# Substitutions at a nanobody's interface with an S4 domain protein

The target is an S4 domain protein from Enterocloster: MMKEFLLDWEKDTVEGAIEGLVGMGLVRDAKEFLNLLGRGEVSVEGELLAADDLGGVLYTGDVMKIGQGNFVRFIK

The starting nanobody, numbered sequentially along its chain, is: QVQLQESGGGLVQPGGSLRLSCTASESTGSMDAIGWYRQISGKERELVARIIIKNGRTDYSDSVKGRFTITRDNTKNTVYLQMNSLKRGDTAVYYCNAIIRGEKIHYRIWGQGTQVTVSS

Predicted complex (target, then binder):
């Protein structure tokens, strides 16, 4: 079962989601998330993200893949 | 790059009305959403009202329902926020915000903000 992340309208960006992703155990900490991002191991809806995408907006239904096997679906 | 220009802020008495305008440098029809957020001093920005472009649905925060109305004029690339029955708690900087489709992910564009002050 894919975990679901409830987005906060004021923190609905990729960067704004990091704290919650850590809290859900989808990544160890923010440093690891940023490292995965820099290595091209984070994607949203199949599109690889880079550091300049930290300001990108997450929508209900978006699926983020983090590293090799962590997936999350965003909901609002 | 899309730019947003707000206008219409100012000082108003409790119970009064103001209309904010936000003009986009490009067509609003190509956006995912456009609307208004506000920042009350000492708090994070919060949604006030928005239009979902695809289906025209409007969303309002509970604190403004029944008092504020968002409308869009497609021919002028402009959205309006009609604010009636203003309260001191509505004092804030009001920001226009648009969500634009990028190549990979969507992005928020913010205006410069316009101050609304409700004071007797």
């Amino acid at each position: 079962m894919m975990k679901e992340f409830l987005l906060d309208w004021e923190k609905d960006t990729v960067e704004g989601a990091i704290e919650g992703l850590v809290g859900m155990g989808l990544v160890r900490d923010a440093k690891e998330f940023l490292n995965l991002l820099g290595r091209g191991e984070v994607s949203v809806e199949g599109e690889l993200l880079a550091a300049d995408d930290l300001g990108g907006v997450l929508y209900t239904g978006d699926v983020m893949k983090i590293g090799q096997g962590n997936f999350v679906r965003f909901i609002k | 790059q899309v730019q947003l220009q707000e206008s219409g802020g100012g000082l108003v008495q409790p119970g009064g009305s103001l209309r904010l305008s936000c003009t986009a440098s490009e067509s609003t029809g190509s956006m995912d959403a456009i609307g208004w957020y506000r920042q009350i001093s000492g708090k994070e920005r919060e949604l006030v009202a928005r239009i979902i472009i695809k289906n025209g649905r409007t969303d309002y925060s509970d604190s403004v329902k029944g008092r504020f109305t968002i409308t869009r004029d497609n021919t002028k690339n402009t959205v309006y926020l009609q604010m009636n029955s203003l309260k001191r708690g509505d004092t804030a900087v009001y920001y226009c915000n648009a969500i634009i489709r990028g190549e990979k992910i969507h992005y928020r564009i913010w205006g410069q903000g316009t101050q609304v002050t409700v004071s007797s």

All structures here are predictions, and each effect on binding is judged from the computed interface rather than measured.

## The CDR3 loop

The first candidate carries I105L in CDR3, and predicted affinity rises sharply. Isoleucine rests against target D53, G56 and V57. Leucine keeps the first two and trades V57 for target V14, V44 and L49. Because it branches farther from the backbone, leucine probably fits this hydrophobic cluster better. Elsewhere, binder I52 and I99 gain contact with target W9, and two like-charge pairings disappear, although binder D32 loses a hydrogen bond to target Y59. This candidate becomes the parent sequence, on which further substitutions are made.

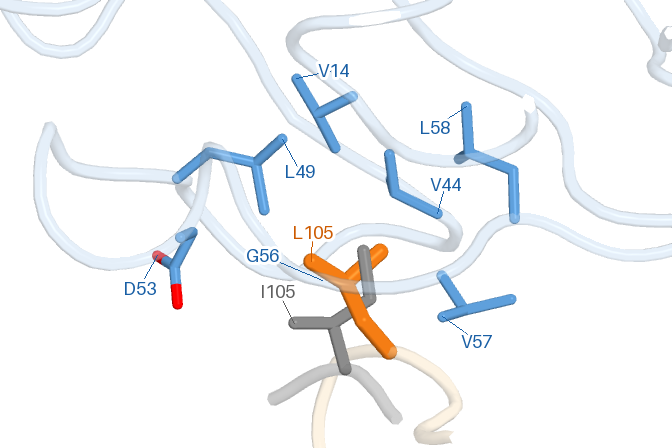
I105L among target V14, V44, L49, D53, G56 and V57, with the old side chain gray, the new one orange and target residues blue. The close-ups each come from a single predicted structure, whose polar contacts are dashed; the discussion ignores those that don't recur across predictions.

## Side chains across the CDRs

Next comes R57D in CDR2, for which predicted affinity falls steeply. The arginine only grazes target K76, yet with aspartate the model cannot place the nanobody reliably. So faint a contact does not explain so large a loss. The parent sequence stays as it is.

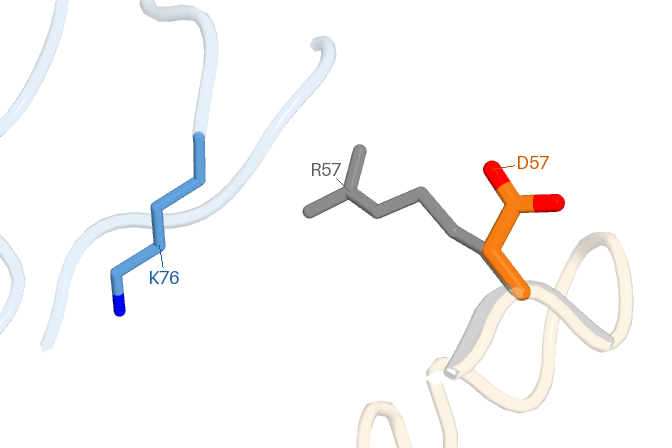
R57D near target K76, overlaid on the parent's pose.

With K104V in CDR3, the nanobody is much less likely to bind, by the model. The lysine lies against target E47, donates a hydrogen bond to the backbone of target L48 and forms a salt bridge with target D53. Short, nonpolar valine can supply neither polar interaction, which may be why no dependable complex emerges. K104 is retained.

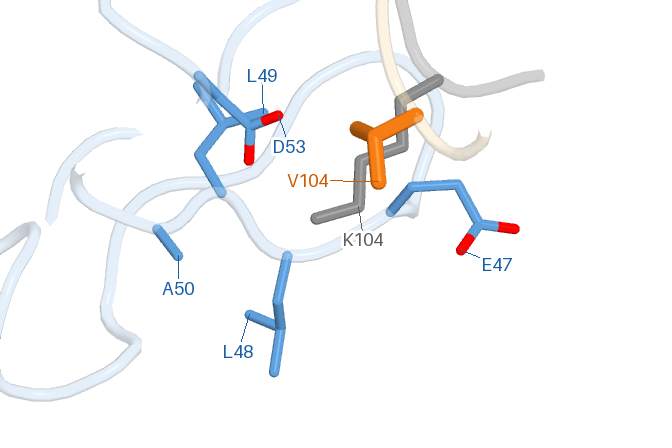
K104V beside target E47, L48, L49 and D53.

R57S puts serine in CDR2, and predicted affinity decreases greatly. Arginine's marginal contact with target K76 gives way to an uncertain binding arrangement. Serine is neutral, so the earlier loss with aspartate is hard to blame solely on added negative charge. Something about arginine itself seems to matter, and it stays.

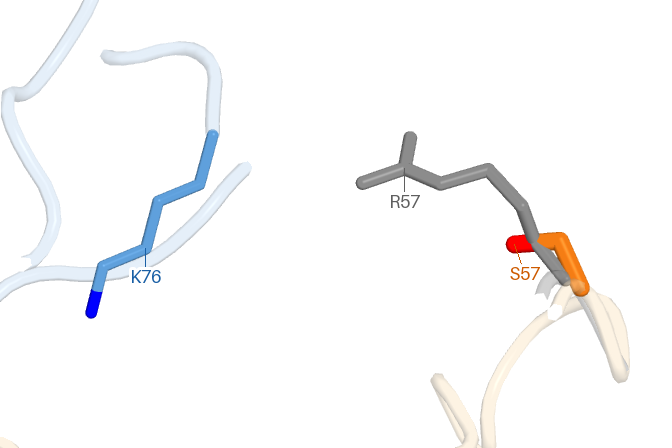
R57S and target K76, shown in the parent's pose.

The CDR1 substitution A33F brings a large fall in predicted affinity. Alanine sits at the edge of contact with target W9 and Y59, whereas the phenylalanine candidate has no well-defined placement. An extra ring can pack well beside aromatic residues, but only if there is room, and here there may be none. The substitution is dropped.

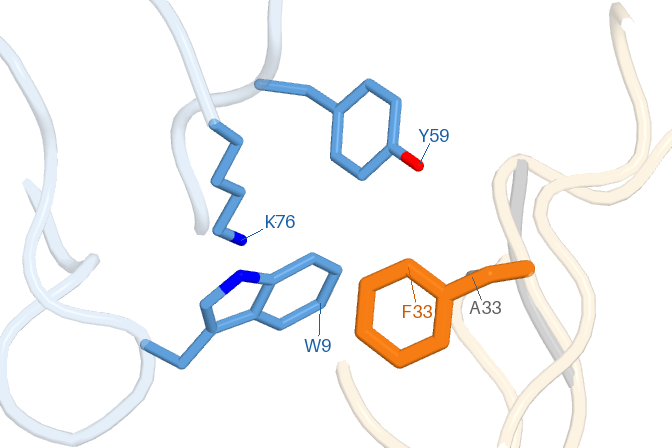
A33F with target W9, Y59 and K76, superimposed on the parent's pose.

In CDR3, L105Q makes the candidate far less likely to bind, by the model. Leucine nestles among target V14, V44, L49, D53 and G56, and the predicted complex becomes unreliable without it. Glutamine is similar in size, but its amide would probably find few hydrogen-bond partners among the hydrophobic side chains. The parent sequence keeps leucine.

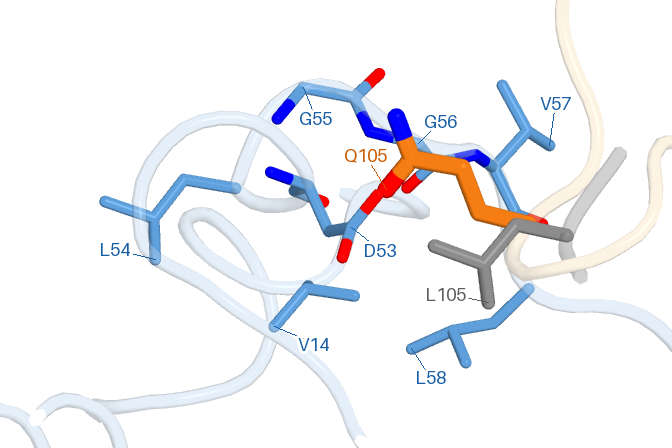
L105Q near target V14, D53, G56 and V57, laid onto the parent's pose.

For I52T in CDR2, predicted affinity falls a long way. Isoleucine leans on target W9, while threonine leaves the model unsure how the proteins meet. A smaller, more polar side chain plausibly covers the tryptophan ring less well. Threonine is not carried forward.

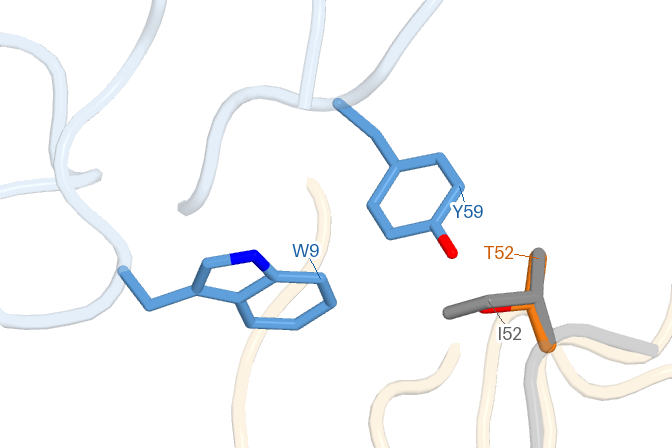
I52T beside target W9 and Y59, in the parent's pose.

R108E reverses a charge in CDR3, and predicted affinity decreases sharply. Arginine forms a salt bridge with target D12 but also lies near the positive target K76. Glutamate could in principle relieve that repulsion, yet it yields no trustworthy complex. Replacing the salt bridge with two neighboring acids probably costs more than any relief is worth, and R108 remains.

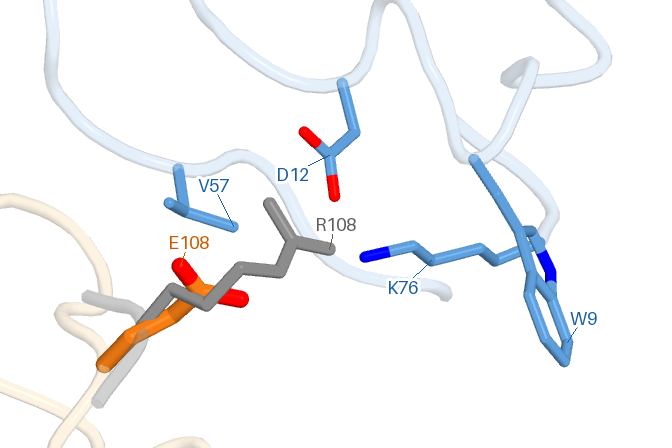
R108E with target W9, D12, V57 and K76.

Back in CDR1, the A33I candidate is much less likely to bind, by the model. Alanine's light touch on target W9 and Y59 is replaced by no clear binding mode. Isoleucine is smaller than phenylalanine and has no ring, so the shared outcome suggests that even moderate bulk is unwelcome. Alanine stays.

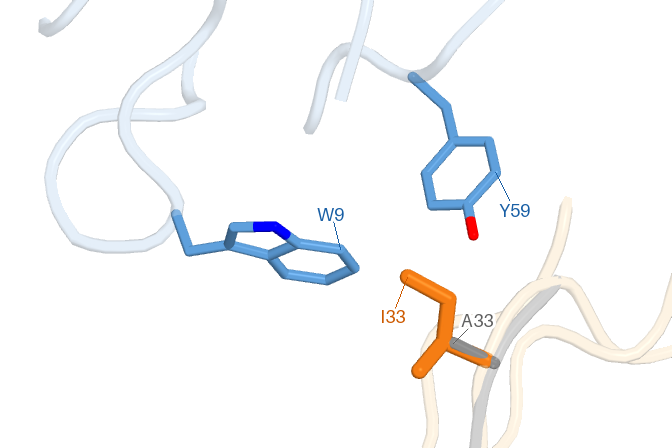
A33I beside target W9 and Y59, overlaid on the parent's pose.

## The CDR2 and CDR1 surface

N55D introduces an acid into CDR2, and predicted affinity increases. Neither asparagine nor aspartate keeps a consistent contact with the target, so direct interactions do not explain the gain. Elsewhere, binder A33 settles against target W9 and binder R57 gains a hydrogen bond to the backbone of target K76, while binder H106 loses contact with target L58. An indirect effect on loop shape is possible. N55D joins I105L in the parent sequence.

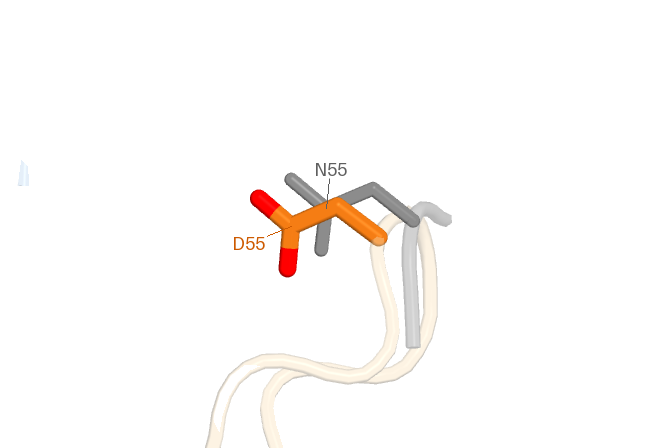
N55D, with no target residue near enough to be drawn.

With I52L, also in CDR2, predicted affinity rises. Both side chains press against target W9, but binder A33 now also meets target Y59, and binder H106 regains target L58. Leucine preserves the hydrophobic bulk that threonine lacks, and its different branching may let the surrounding loops sit more snugly. The parent sequence now carries I52L, N55D and I105L.

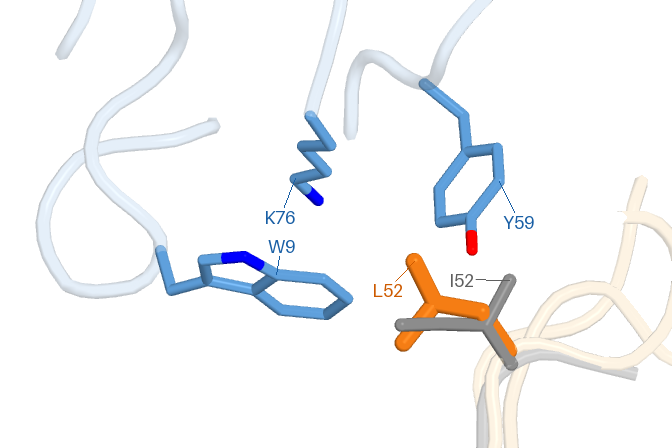
I52L with target W9, Y59 and K76.

The next candidate has D32I in CDR1, and predicted affinity falls substantially. Aspartate both touches target Y59 and shares a backbone-mediated hydrogen bond with it, while isoleucine keeps only the packing. Binder A33 and I99 also lose Y59, and binder R57 loses its bond to target K76. New contacts between framework Y37 and target E10 evidently do not compensate. The pattern suggests a shift in how the nanobody sits, and D32 is kept.

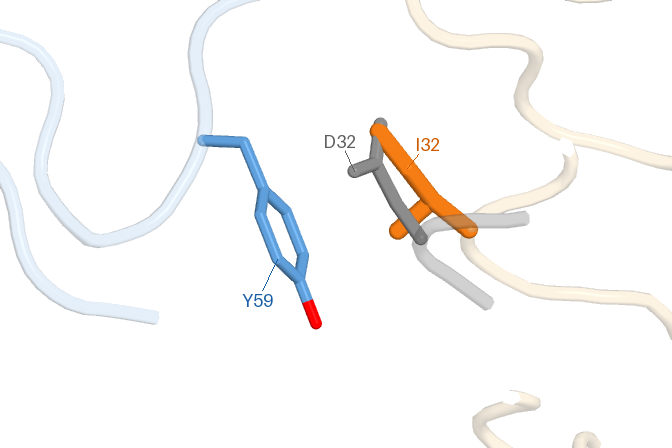
D32I next to target Y59.

R57K exchanges one basic residue for another in CDR2, leaving the nanobody far less likely to bind, by the model. Arginine hydrogen-bonds to the backbone of target K76, whereas lysine finds no lasting partner. Binder A33 also loses contact with target W9 and Y59. Taken with aspartate and serine, this suggests that the position needs arginine's reach and guanidinium group, beyond positive charge alone. The parent sequence is unchanged.

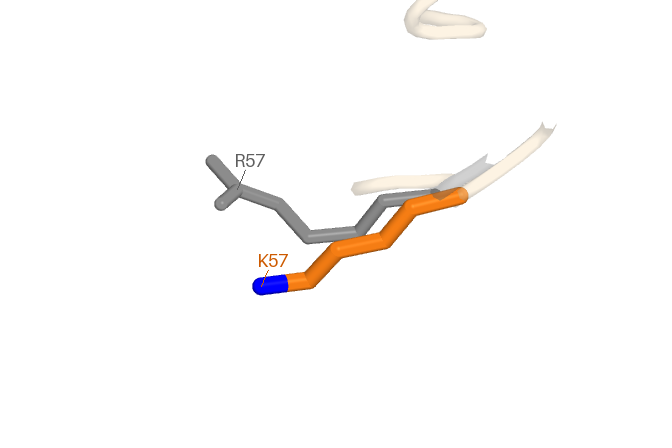
R57K, with the parent laid onto the new pose and no target residue close enough to be drawn.

When CDR1 takes A33L, predicted affinity decreases steeply. In this parent sequence alanine fits against both target W9 and Y59, and leucine leaves the complex unresolved. Phenylalanine, isoleucine and leucine differ in shape but all outsize alanine, making crowding the simplest inference. Leucine is set aside.

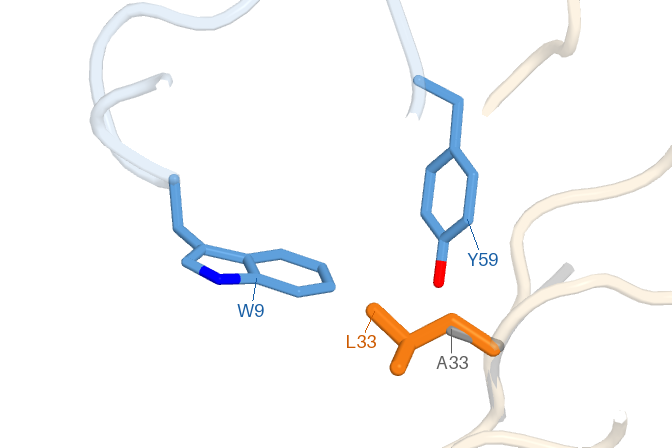
A33L near target W9 and Y59, superimposed on the parent's pose.

## CDR3 positions 104 and 105

K104E produces a large decrease in predicted affinity. Lysine now lies along target E47, L49 and D53, with its hydrogen bond to the L48 backbone and its salt bridge to D53 intact. The glutamate candidate cannot be placed with confidence. Its side chain cannot donate that hydrogen bond and would probably be repelled by both target acids. Lysine remains.

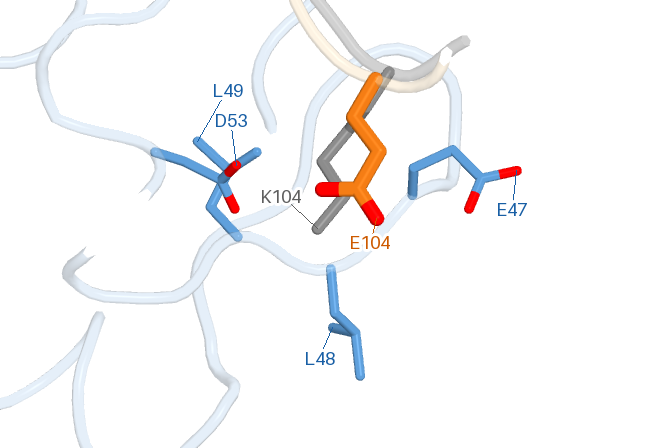
K104E among target E47, L48, L49 and D53, in the parent's pose.

With L105R, the candidate is much less likely to bind, by the model. Leucine's contacts, including target V14, V44 and L49, give way to an ill-defined complex. Arginine might seem a partner for nearby target D53, but burying a long, charged side chain is costly. As with glutamine, the result points to a need for nonpolar packing, and leucine is retained.

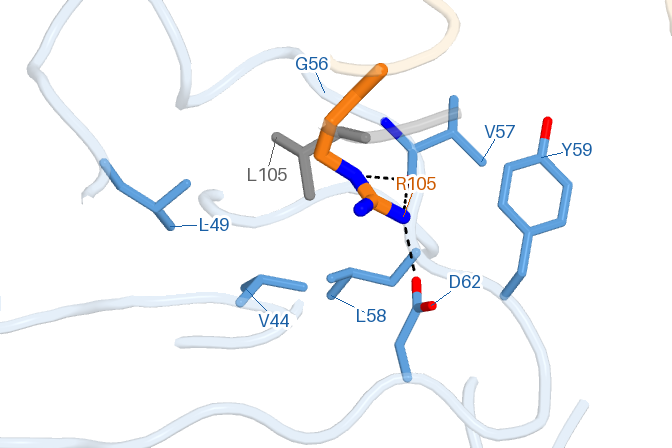
L105R with target V44, L49, G56, V57, L58, Y59 and D62.

K104Y places an aromatic ring in the loop, and predicted affinity falls sharply. Lysine's bonds to target L48 and D53 have no reliable counterpart, since the model settles on no convincing arrangement. Tyrosine can pack and donate a hydrogen bond, but like valine and glutamate it lacks the positive charge that this acidic patch appears to favor. The parent sequence stands.

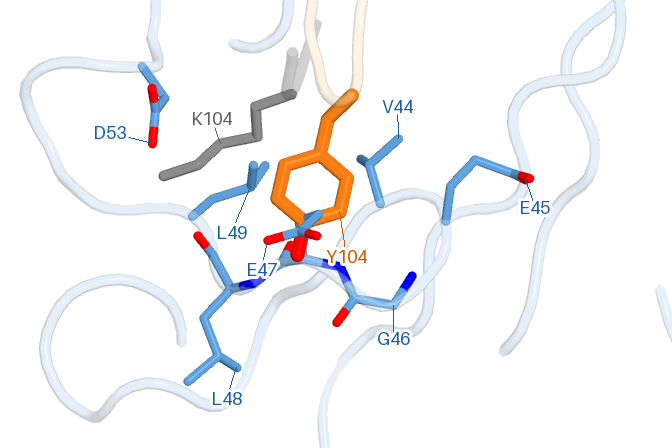
K104Y near target V44, E47, L48, L49 and D53, overlaid on the parent's pose.

## The whole interface

The best design combines I52L, N55D and I105L. Its complex is confidently modelled, and its predicted affinity is far higher than that of the starting nanobody.

Its sequence is: QVQLQESGGGLVQPGGSLRLSCTASESTGSMDAIGWYRQISGKERELVARILIKDGRTDYSDSVKGRFTITRDNTKNTVYLQMNSLKRGDTAVYYCNAIIRGEKLHYRIWGQGTQVTVSS

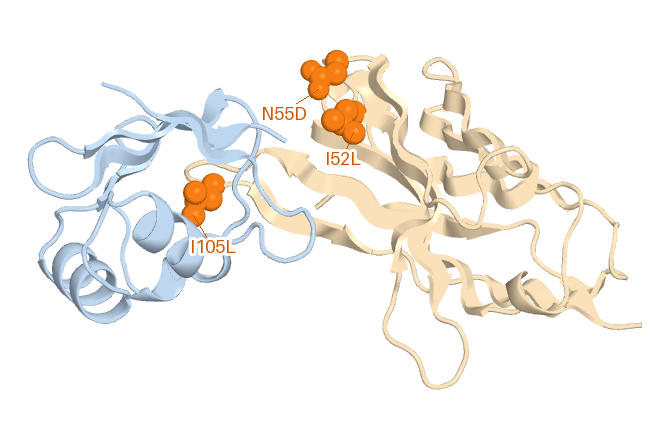
The whole final complex, with the target pale blue, the binder pale orange and the side chains changed by I52L, N55D and I105L as orange spheres.

In CDR3, the predictions favor a hydrophobic anchor flanked by positive charges. Binder L105 fits against target V14, V44 and L49, while binder K104 and R108 form salt bridges with target D53 and D12, respectively. Between them, binder H106 pairs backbone to backbone with target V57 and hydrogen-bonds to target D62, though no substitution tests its importance.

Around target W9 and Y59, the predictions favor close packing without crowding: leucine at binder position 52, a small alanine at 33 and aspartate at 32, with further contacts from the untested binder R50 and I99. They also prefer arginine at binder position 57, which reaches the backbone of target K76, and aspartate at 55, whose benefit appears indirect.

By the model, the binder changes to avoid are polar side chains at 52 or 105, added bulk at 33, isoleucine at 32, loss of the positive charge at 104 and its reversal at 108. Replacing R57 is also disfavored, even with lysine.